# Side-chain changes in a minibinder against ribosomal RNA large subunit methyltransferase H

The site on this bacterial ribosomal RNA large subunit methyltransferase H poses a mixed chemical problem. Nonpolar side chains lie beside charged groups and exposed loop backbone, so a binder must cover greasy surface while compensating the polar groups it shields from water.

Target sequence: MKIKILLVGKPTNPHYAALAQEYCRRIGRYLDIALETVPAQKLDQPVGHVRSQEAQRLLAKIEAKEWCVALDRTGVCLDSQQLAKKMNGWLQSGQRPLCFVIGGPIGLDEQVLHRADEKLALSAFTLAHELALVVLLEQLYRAFTLLRGEKYHK

Starting minibinder, 72 residues: GRHFSPDVSLQTDEDEEAQVDMLSDFSPPVQDALLAEMAEQEPTASPALRRLFRRIRARFAELKAERAAANQ

In silico complex, binder last:
Amino acid sequence: MKIKILLVGKPTNPHYAALAQEYCRRIGRYLDIALETVPAQKLDQPVGHVRSQEAQRLLAKIEAKEWCVALDRTGVCLDSQQLAKKMNGWLQSGQRPLCFVIGGPIGLDEQVLHRADEKLALSAFTLAHELALVVLLEQLYRAFTLLRGEKYHK
Amino acid sequence: GRHFSPDVSLQTDEDEEAQVDMLSDFSPPVQDALLAEMAEQEPTASPALRRLFRRIRARFAELKAERAAANQ
Repeated sequence: MKIKILLVGKPTNPHYAALAQEYCRRIGRYLDIALETVPAQKLDQPVGHVRSQEAQRLLAKIEAKEWCVALDRTGVCLDSQQLAKKMNGWLQSGQRPLCFVIGGPIGLDEQVLHRADEKLALSAFTLAHELALVVLLEQLYRAFTLLRGEKYHK
Repeated sequence: GRHFSPDVSLQTDEDEEAQVDMLSDFSPPVQDALLAEMAEQEPTASPALRRLFRRIRARFAELKAERAAANQ
């Protein structure tokens, strides 16, 4: 099984980029993981246009066979044990590659949310998208350590 | 207009405690980034969200002190 993290815009904060790279490296010991990006739309345009253009770019990169998990405030918020259980279910039913989708500053359009097979919330409050990437990756890493009975290394 | 679904519920102490517990699992660098994000949002946050932020900050400070003590 493979995990793809699909993000609007390249990370620009070098601290968050370094953390994301480190967690991708750690997760990569369990299975193949890739971070892919689509271009962010300039925010000097109407919000609906920005959101729609980013959605079209994201949808073009989500393969029909992939199980798509969108990051959205309306999604289910899971603790580490709950996410580990969810991951175990994906792995066991688990011939479909996973695609986690993270929107830009405007968030994800309804087109992407309708494509998603599940929605996940990372916290009770909104996170900037580069921080959302790091939070997602650490949650995934911790879920794998729990599934394998391994010590979580902070 | 745009429809906002309700955020994760913060109606009870148990709801807030669940958020604090979940966020406590993150590593110190991510906890520091979360603190910065909460500080950015606090001026416009609801009273309930500000209460949650205070609880999270207190718990992260407690964990930091525990780590410092364990390393001595």

All structures, and all verdicts on whether binding rises, falls or holds, are computed rather than measured.

## 1. L10A/F26V

In the starting design, binder loop residue Leu10 rests on target Ala124, while Phe26, in the loop after helix 1, lies against target Val135, Glu138 and Gln139. The double mutant is a poorer predicted binder. Ala10 has no stable contact, Val26 only grazes the target, and the binder shifts. The smaller side chains probably leave surface uncovered.

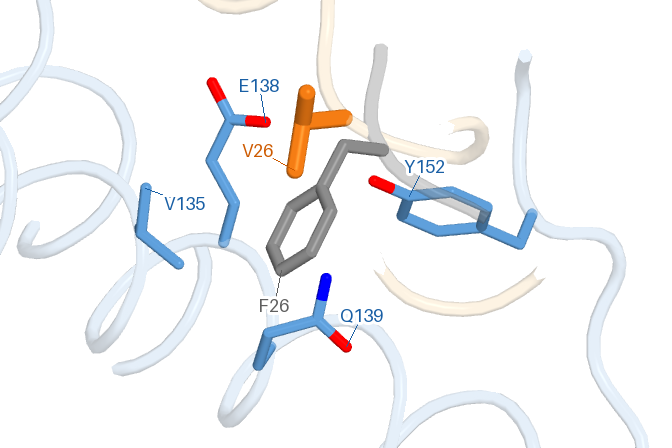
F26V beside target Val135, Glu138, Gln139 and Tyr152, with the old side chain gray, the new one orange and target residues blue. These views use one predicted model apiece and draw its polar contacts as dashes; some don't hold up in repeat predictions, and the text doesn't count them.

## 2. M22K/L34D

Binder Met22 in helix 1 contacts target Cys77, Asp79 and Ser123, and Leu34 in helix 2 skims target Phe125, Leu127, Leu131 and Val135. Charging both positions gives a far poorer predicted binder than the start. No reliable complex emerges, but a carboxylate facing such nonpolar surface is a plausible liability.

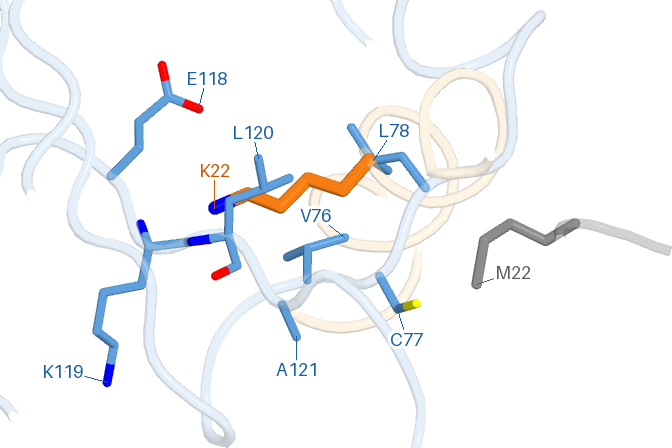
M22K, overlaid on the earlier pose, near target Val76, Cys77 and Leu78.

## 3. F26N/I56P

Asparagine replaces the binder ring that covers target Val135, and proline replaces Ile56 of helix 3, which brushes target Phe125. This design is a much poorer predicted binder than the start and cannot be placed with confidence. Lost nonpolar packing, a helix disrupted by proline, or both could be responsible.

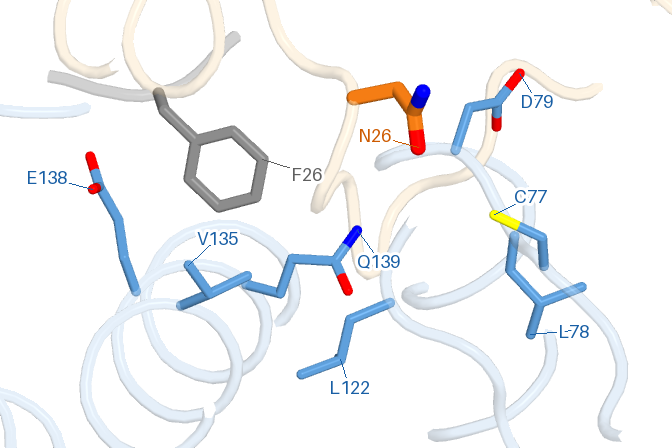
F26N, overlaid on the earlier pose, near target Leu122, Val135, Glu138 and Gln139.

## 4. S24I/V30N

Binder Ser24 in helix 1 just reaches target Lys154, and Val30 in helix 2 sits against target Glu138. Relative to the start, the result is a far poorer predicted binder. Its placement is uncertain. Asparagine, being polar and a weak helix former, may fit badly at position 30, though S24I could also contribute.

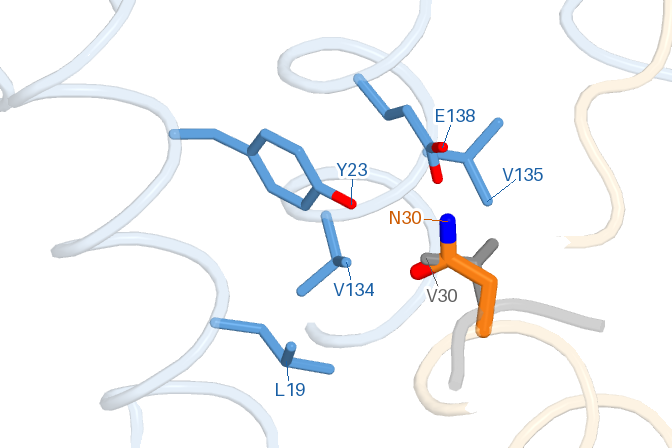
V30N, overlaid on the earlier pose, among target Tyr23, Val134, Val135 and Glu138.

## 5. R2K/S27A

Binder Arg2 has no lasting target contact, whereas loop residue Ser27 hydrogen-bonds to target Tyr23 and Glu138 and touches target Lys154. The pair yields a much poorer predicted binder than the start. Ala27 keeps the backbone bond to target Glu138 but lacks the hydroxyl's bonds, and binder Asp25 loses its bond to target Ser80. These losses may matter in this setting, but neither mutation is tested alone.

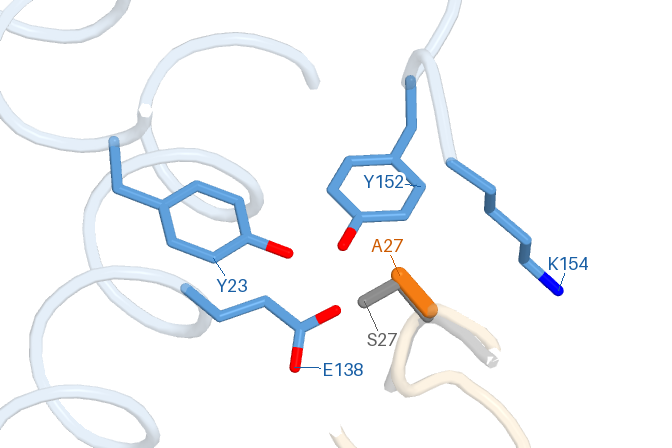
S27A with target Tyr23, Glu138, Tyr152 and Lys154.

## 6. M22L/F26W

Leucine replaces binder Met22 beside target Cys77, Asp79 and Ser123, and tryptophan replaces Phe26 over target Val135, Glu138 and Gln139. The design is a better predicted binder and becomes the best design so far, carrying both mutations forward.

Trp26 lies on target Val135, while Leu22 makes only light contacts. The binder's N-terminal loop gains backbone hydrogen bonds from Pro6 to target Arg73 and from Ser9 to target Ala124. The larger ring may seat the binder more favorably, although its effect cannot be separated from that of Leu22.

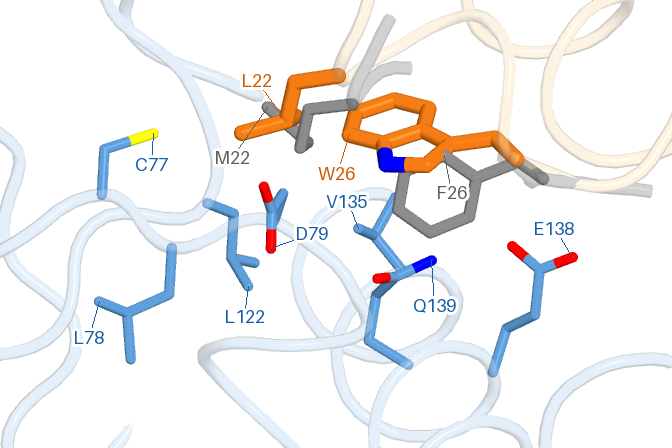
M22L/F26W with target Cys77, Asp79, Leu122, Val135 and Gln139.

## 7. Q19M/M38I

Binder Gln19 in helix 1 lies against target Ser123 and Ala124 and hydrogen-bonds to the latter's backbone. Met38 in helix 2 now has no stable contact. Mutating both produces a far poorer predicted binder than design 6. Met19 preserves the packing but not the hydrogen bond, and binder Ser9 also loses its backbone bond to target Ala124. This suggests that the amide supplies something bulk cannot.

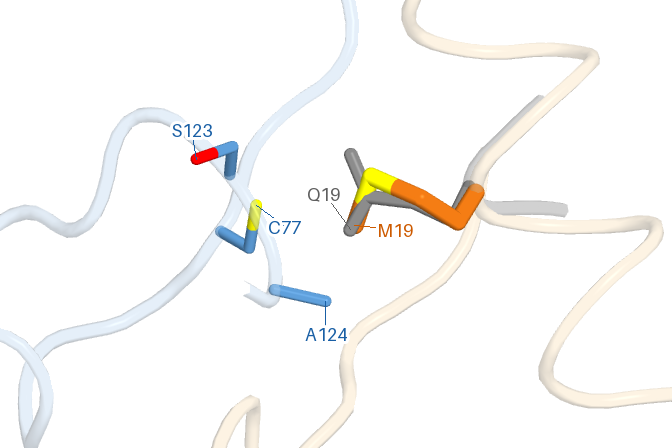
Q19M with target Cys77, Ser123 and Ala124.

## 8. W26I/L52I

Binder Trp26 covers target Val135, and Leu52 in helix 3 meets target Phe125. With isoleucine at both, the design is a much poorer predicted binder than design 6. Ile26 still reaches target Val135, but Ile52 disengages, the pose moves, and bonds to the backbone of target Ala124 and Ala128 disappear. Shape therefore seems to matter as well as hydrophobicity.

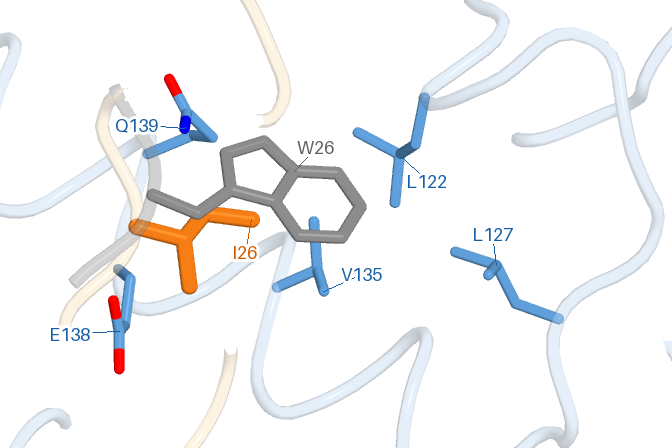
W26I with target Leu122, Leu127, Val135, Glu138 and Gln139.

## 9. S27A/E37H

Binder Ser27 bonds to target Tyr23 and Glu138. Glu37 in helix 2 contacts target Leu127, Ala128 and Leu131 and bonds to the Ala128 backbone. A better predicted binder results, and both mutations join M22L/F26W in the best design so far.

Ala27 retains the backbone bond to target Glu138 and nestles against target Tyr152. His37 keeps the glutamate's packing partners but bonds to the backbone of target Thr126, which binder Gln41 releases. A largely neutral ring may suit this leucine-lined patch better than a carboxylate. Since S27A also appears in design 5, the serine hydroxyl looks dispensable here, without alanine necessarily being a gain.

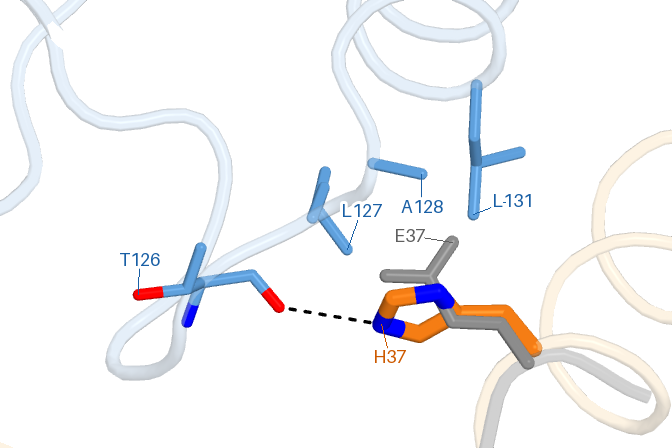
E37H with target Thr126, Leu127, Ala128 and Leu131.

## 10. D7E/L52K

Binder loop residue Asp7 grazes target Arg73 and Ala124 through Thr126, while Leu52 contacts target Phe125. Against design 9, this is a far poorer predicted binder. Glu7 finds no steady partner, and binder Pro6 and Ser9 lose their hydrogen bonds. Lys52 still meets target Phe125, so a charge beside that ring, a disturbed loop, or both may explain the drop.

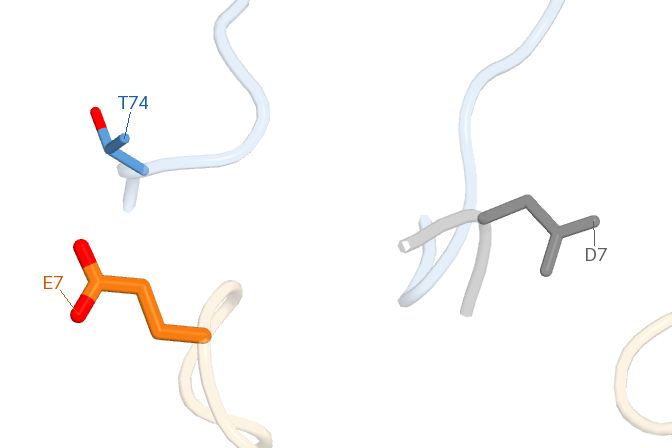
D7E near target Thr74, with the old binder overlaid on the new pose.

## 11. Q11W/A33L

Binder loop residue Gln11 makes no persistent contact, and Ala33 in helix 2 touches target Tyr16. Enlarging both gives a comparable predicted binder, so design 9 is retained. Trp11 reaches target Ala124, and Leu33 spreads over target His15, Tyr16, Leu19 and Leu131. The added packing may be offset by binder Ser9 and Leu10 losing their hold on target Ala124.

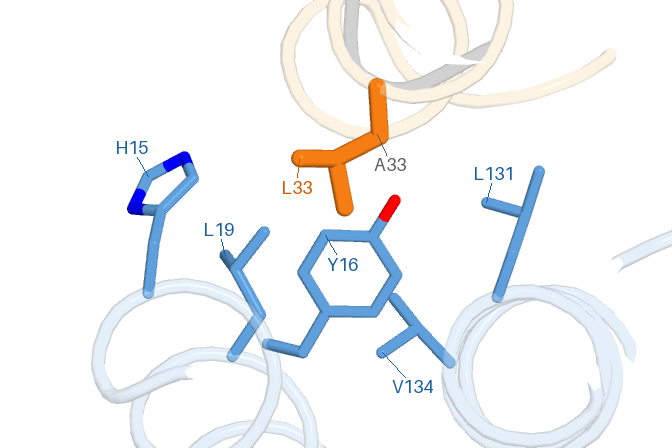
A33L with target His15, Tyr16, Leu19 and Leu131.

## 12. L10M/Q19R

Binder Leu10 and Gln19 both contact target Ala124, with Gln19 bonding to its backbone. The mutant is a much poorer predicted binder than design 9. Met10 scarcely reaches that alanine, Arg19 touches it without a hydrogen bond, and the bonds from binder Pro6 and Ser9 vanish. Arginine can donate hydrogen bonds but probably has the wrong geometry here.

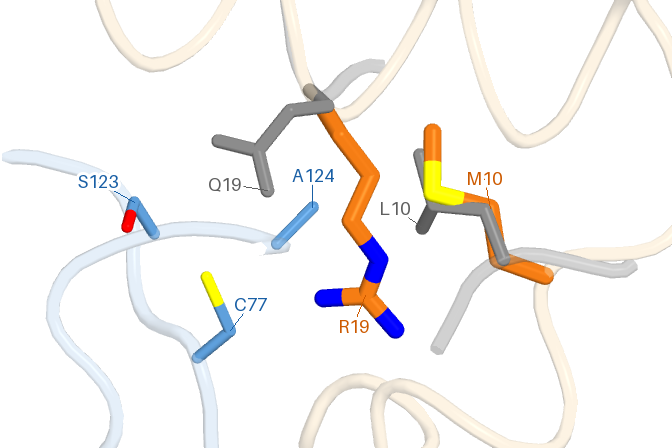
L10M/Q19R with target Cys77, Ser123 and Ala124.

## 13. A27S/L34E

Binder Ala27, next to target Glu138 and Tyr152, reverts to serine, and Leu34, on target Phe125, becomes glutamate. Together they make a far poorer predicted binder than design 9, with no dependable pose. Because serine is accommodated in design 6, the acid at position 34 is the likelier cause, echoing design 2.

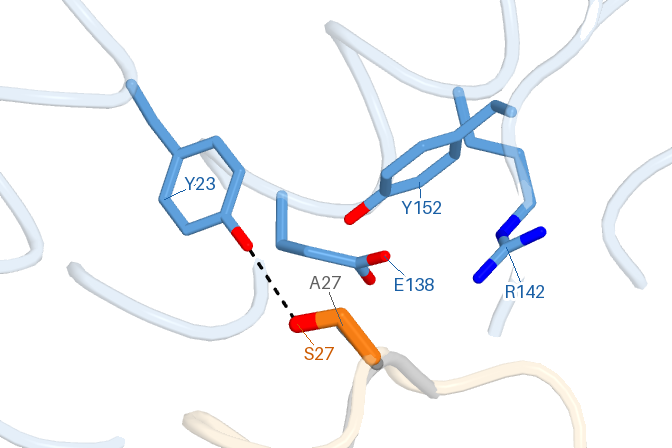
A27S with target Tyr23, Glu138, Arg142 and Tyr152.

## 14. V8I/L23V

Binder loop residue Val8 rests on target Ala124, and Leu23 of helix 1 on target Phe125. The design is neither a better nor a poorer predicted binder, and design 9 stays. Val23 keeps its contact, Ile8 touches only lightly, and binder Ser9 loses its bonds to target Ala124. Losing those bonds alone thus seems insufficient to explain the large drops elsewhere.

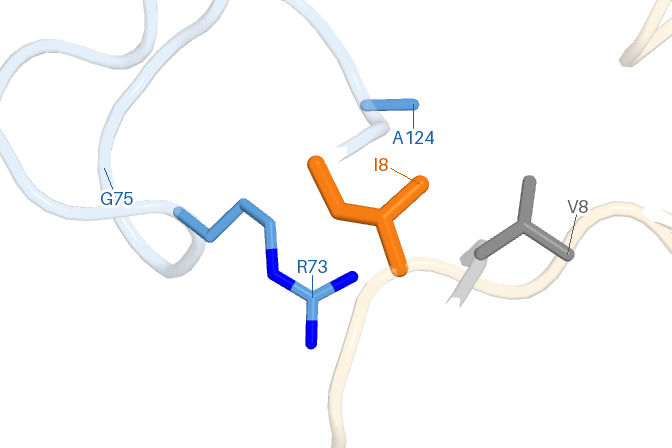
V8I near target Arg73, Gly75 and Ala124, with the old binder overlaid on the new pose.

## 15. Q19I/D25N

In binder helix 1, Gln19 bonds to the backbone of target Ala124, and Asp25 uses its own backbone to bond to target Arg142. Compared with design 9, the variant is a much poorer predicted binder. Asn25 preserves its bond, whereas Ile19 offers only packing and the N-terminal loop loses contacts. Position 19 is the more probable source.

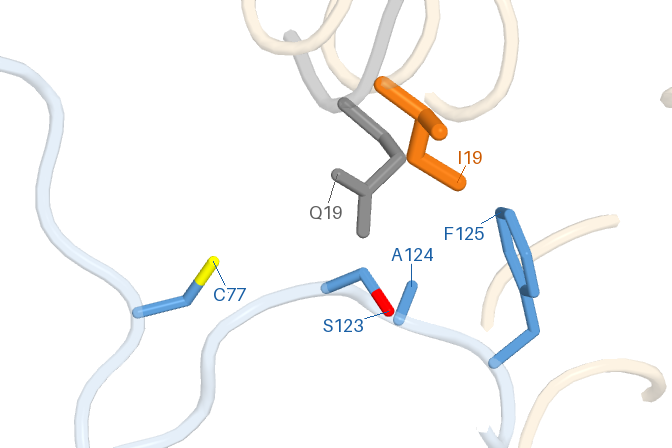
Q19I with target Cys77, Ser123, Ala124 and Phe125.

## 16. A27R/L34M

Binder Ala27 fits against target Glu138 and Tyr152, and Leu34 against target Phe125. Lengthening both leaves a far poorer predicted binder than design 9. Met34 adds a contact with target Leu127. Arg27 reaches target Lys154 but forfeits the backbone bond to target Glu138, perhaps because its bulk and charge prevent a close approach.

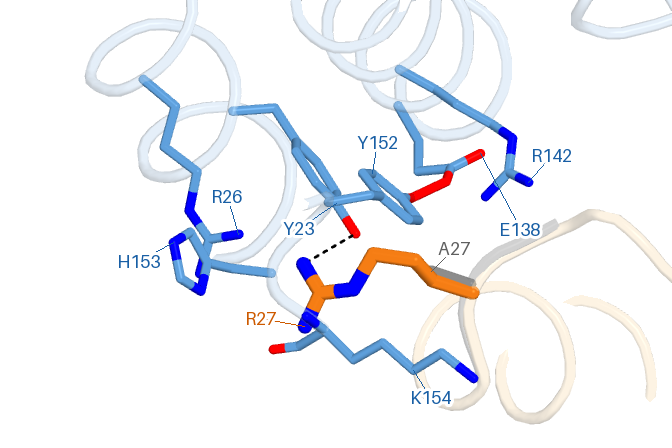
A27R with target Tyr23, Glu138, Arg142, Tyr152 and Lys154.

## 17. Q19F/W26L

Binder Gln19 engages target Ser123 and Ala124, while Trp26 lies over target Val135 and Gln139. This combination is a much poorer predicted binder than design 9. Phe19 contacts target Ser123 and Phe125 without hydrogen bonding, Leu26 leaves target Val135, and the binder shifts. Two anchors are probably weakened at once.

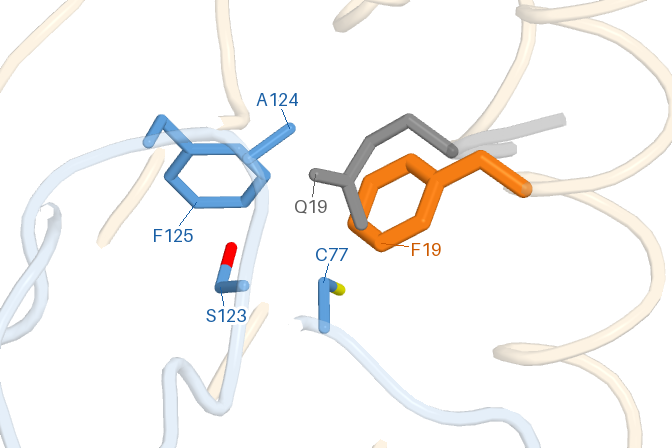
Q19F with target Cys77, Ser123, Ala124 and Phe125.

## What the predictions favor

The best design overall is design 9, M22L/F26W/S27A/E37H, a better predicted binder than the start with a confidently modelled interface.

Final sequence: GRHFSPDVSLQTDEDEEAQVDLLSDWAPPVQDALLAHMAEQEPTASPALRRLFRRIRARFAELKAERAAANQ

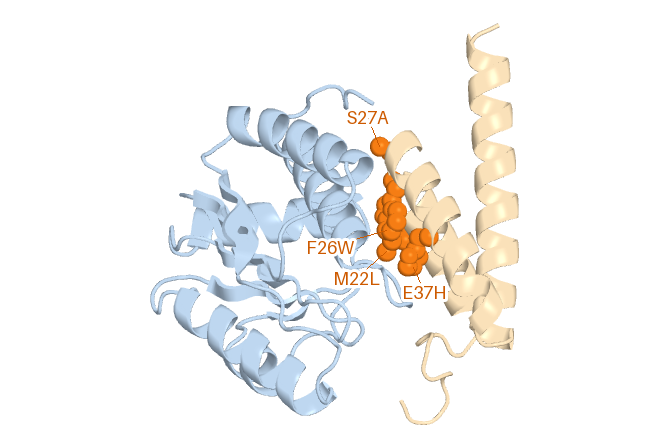
The final complex, with the target pale blue, the binder pale orange and the M22L/F26W/S27A/E37H side chains as orange spheres.

Because the mutations come in pairs, preferences at single positions are inferences. The predictions favor a large aromatic at binder position 26 over target Val135, accompanied by leucine at 22. They also favor hydrogen bonds to the target's loop backbone, from binder Gln19 to target Ala124 and from binder His37 to target Thr126. A small residue at binder position 27 keeps the backbone bond to target Glu138. Nonpolar side chains at binder positions 23, 34, 49, 52, 53 and 56 surround target Phe125, and binder Val30 covers target Val134 and Val135.

The predictions disfavor replacing binder Gln19, shrinking position 26, placing arginine at 27, and introducing charge at 34 or 52. Asparagine at 30 and proline in helix 3 are also suspect, while extra bulk at 11 and 33 brings no net predicted gain.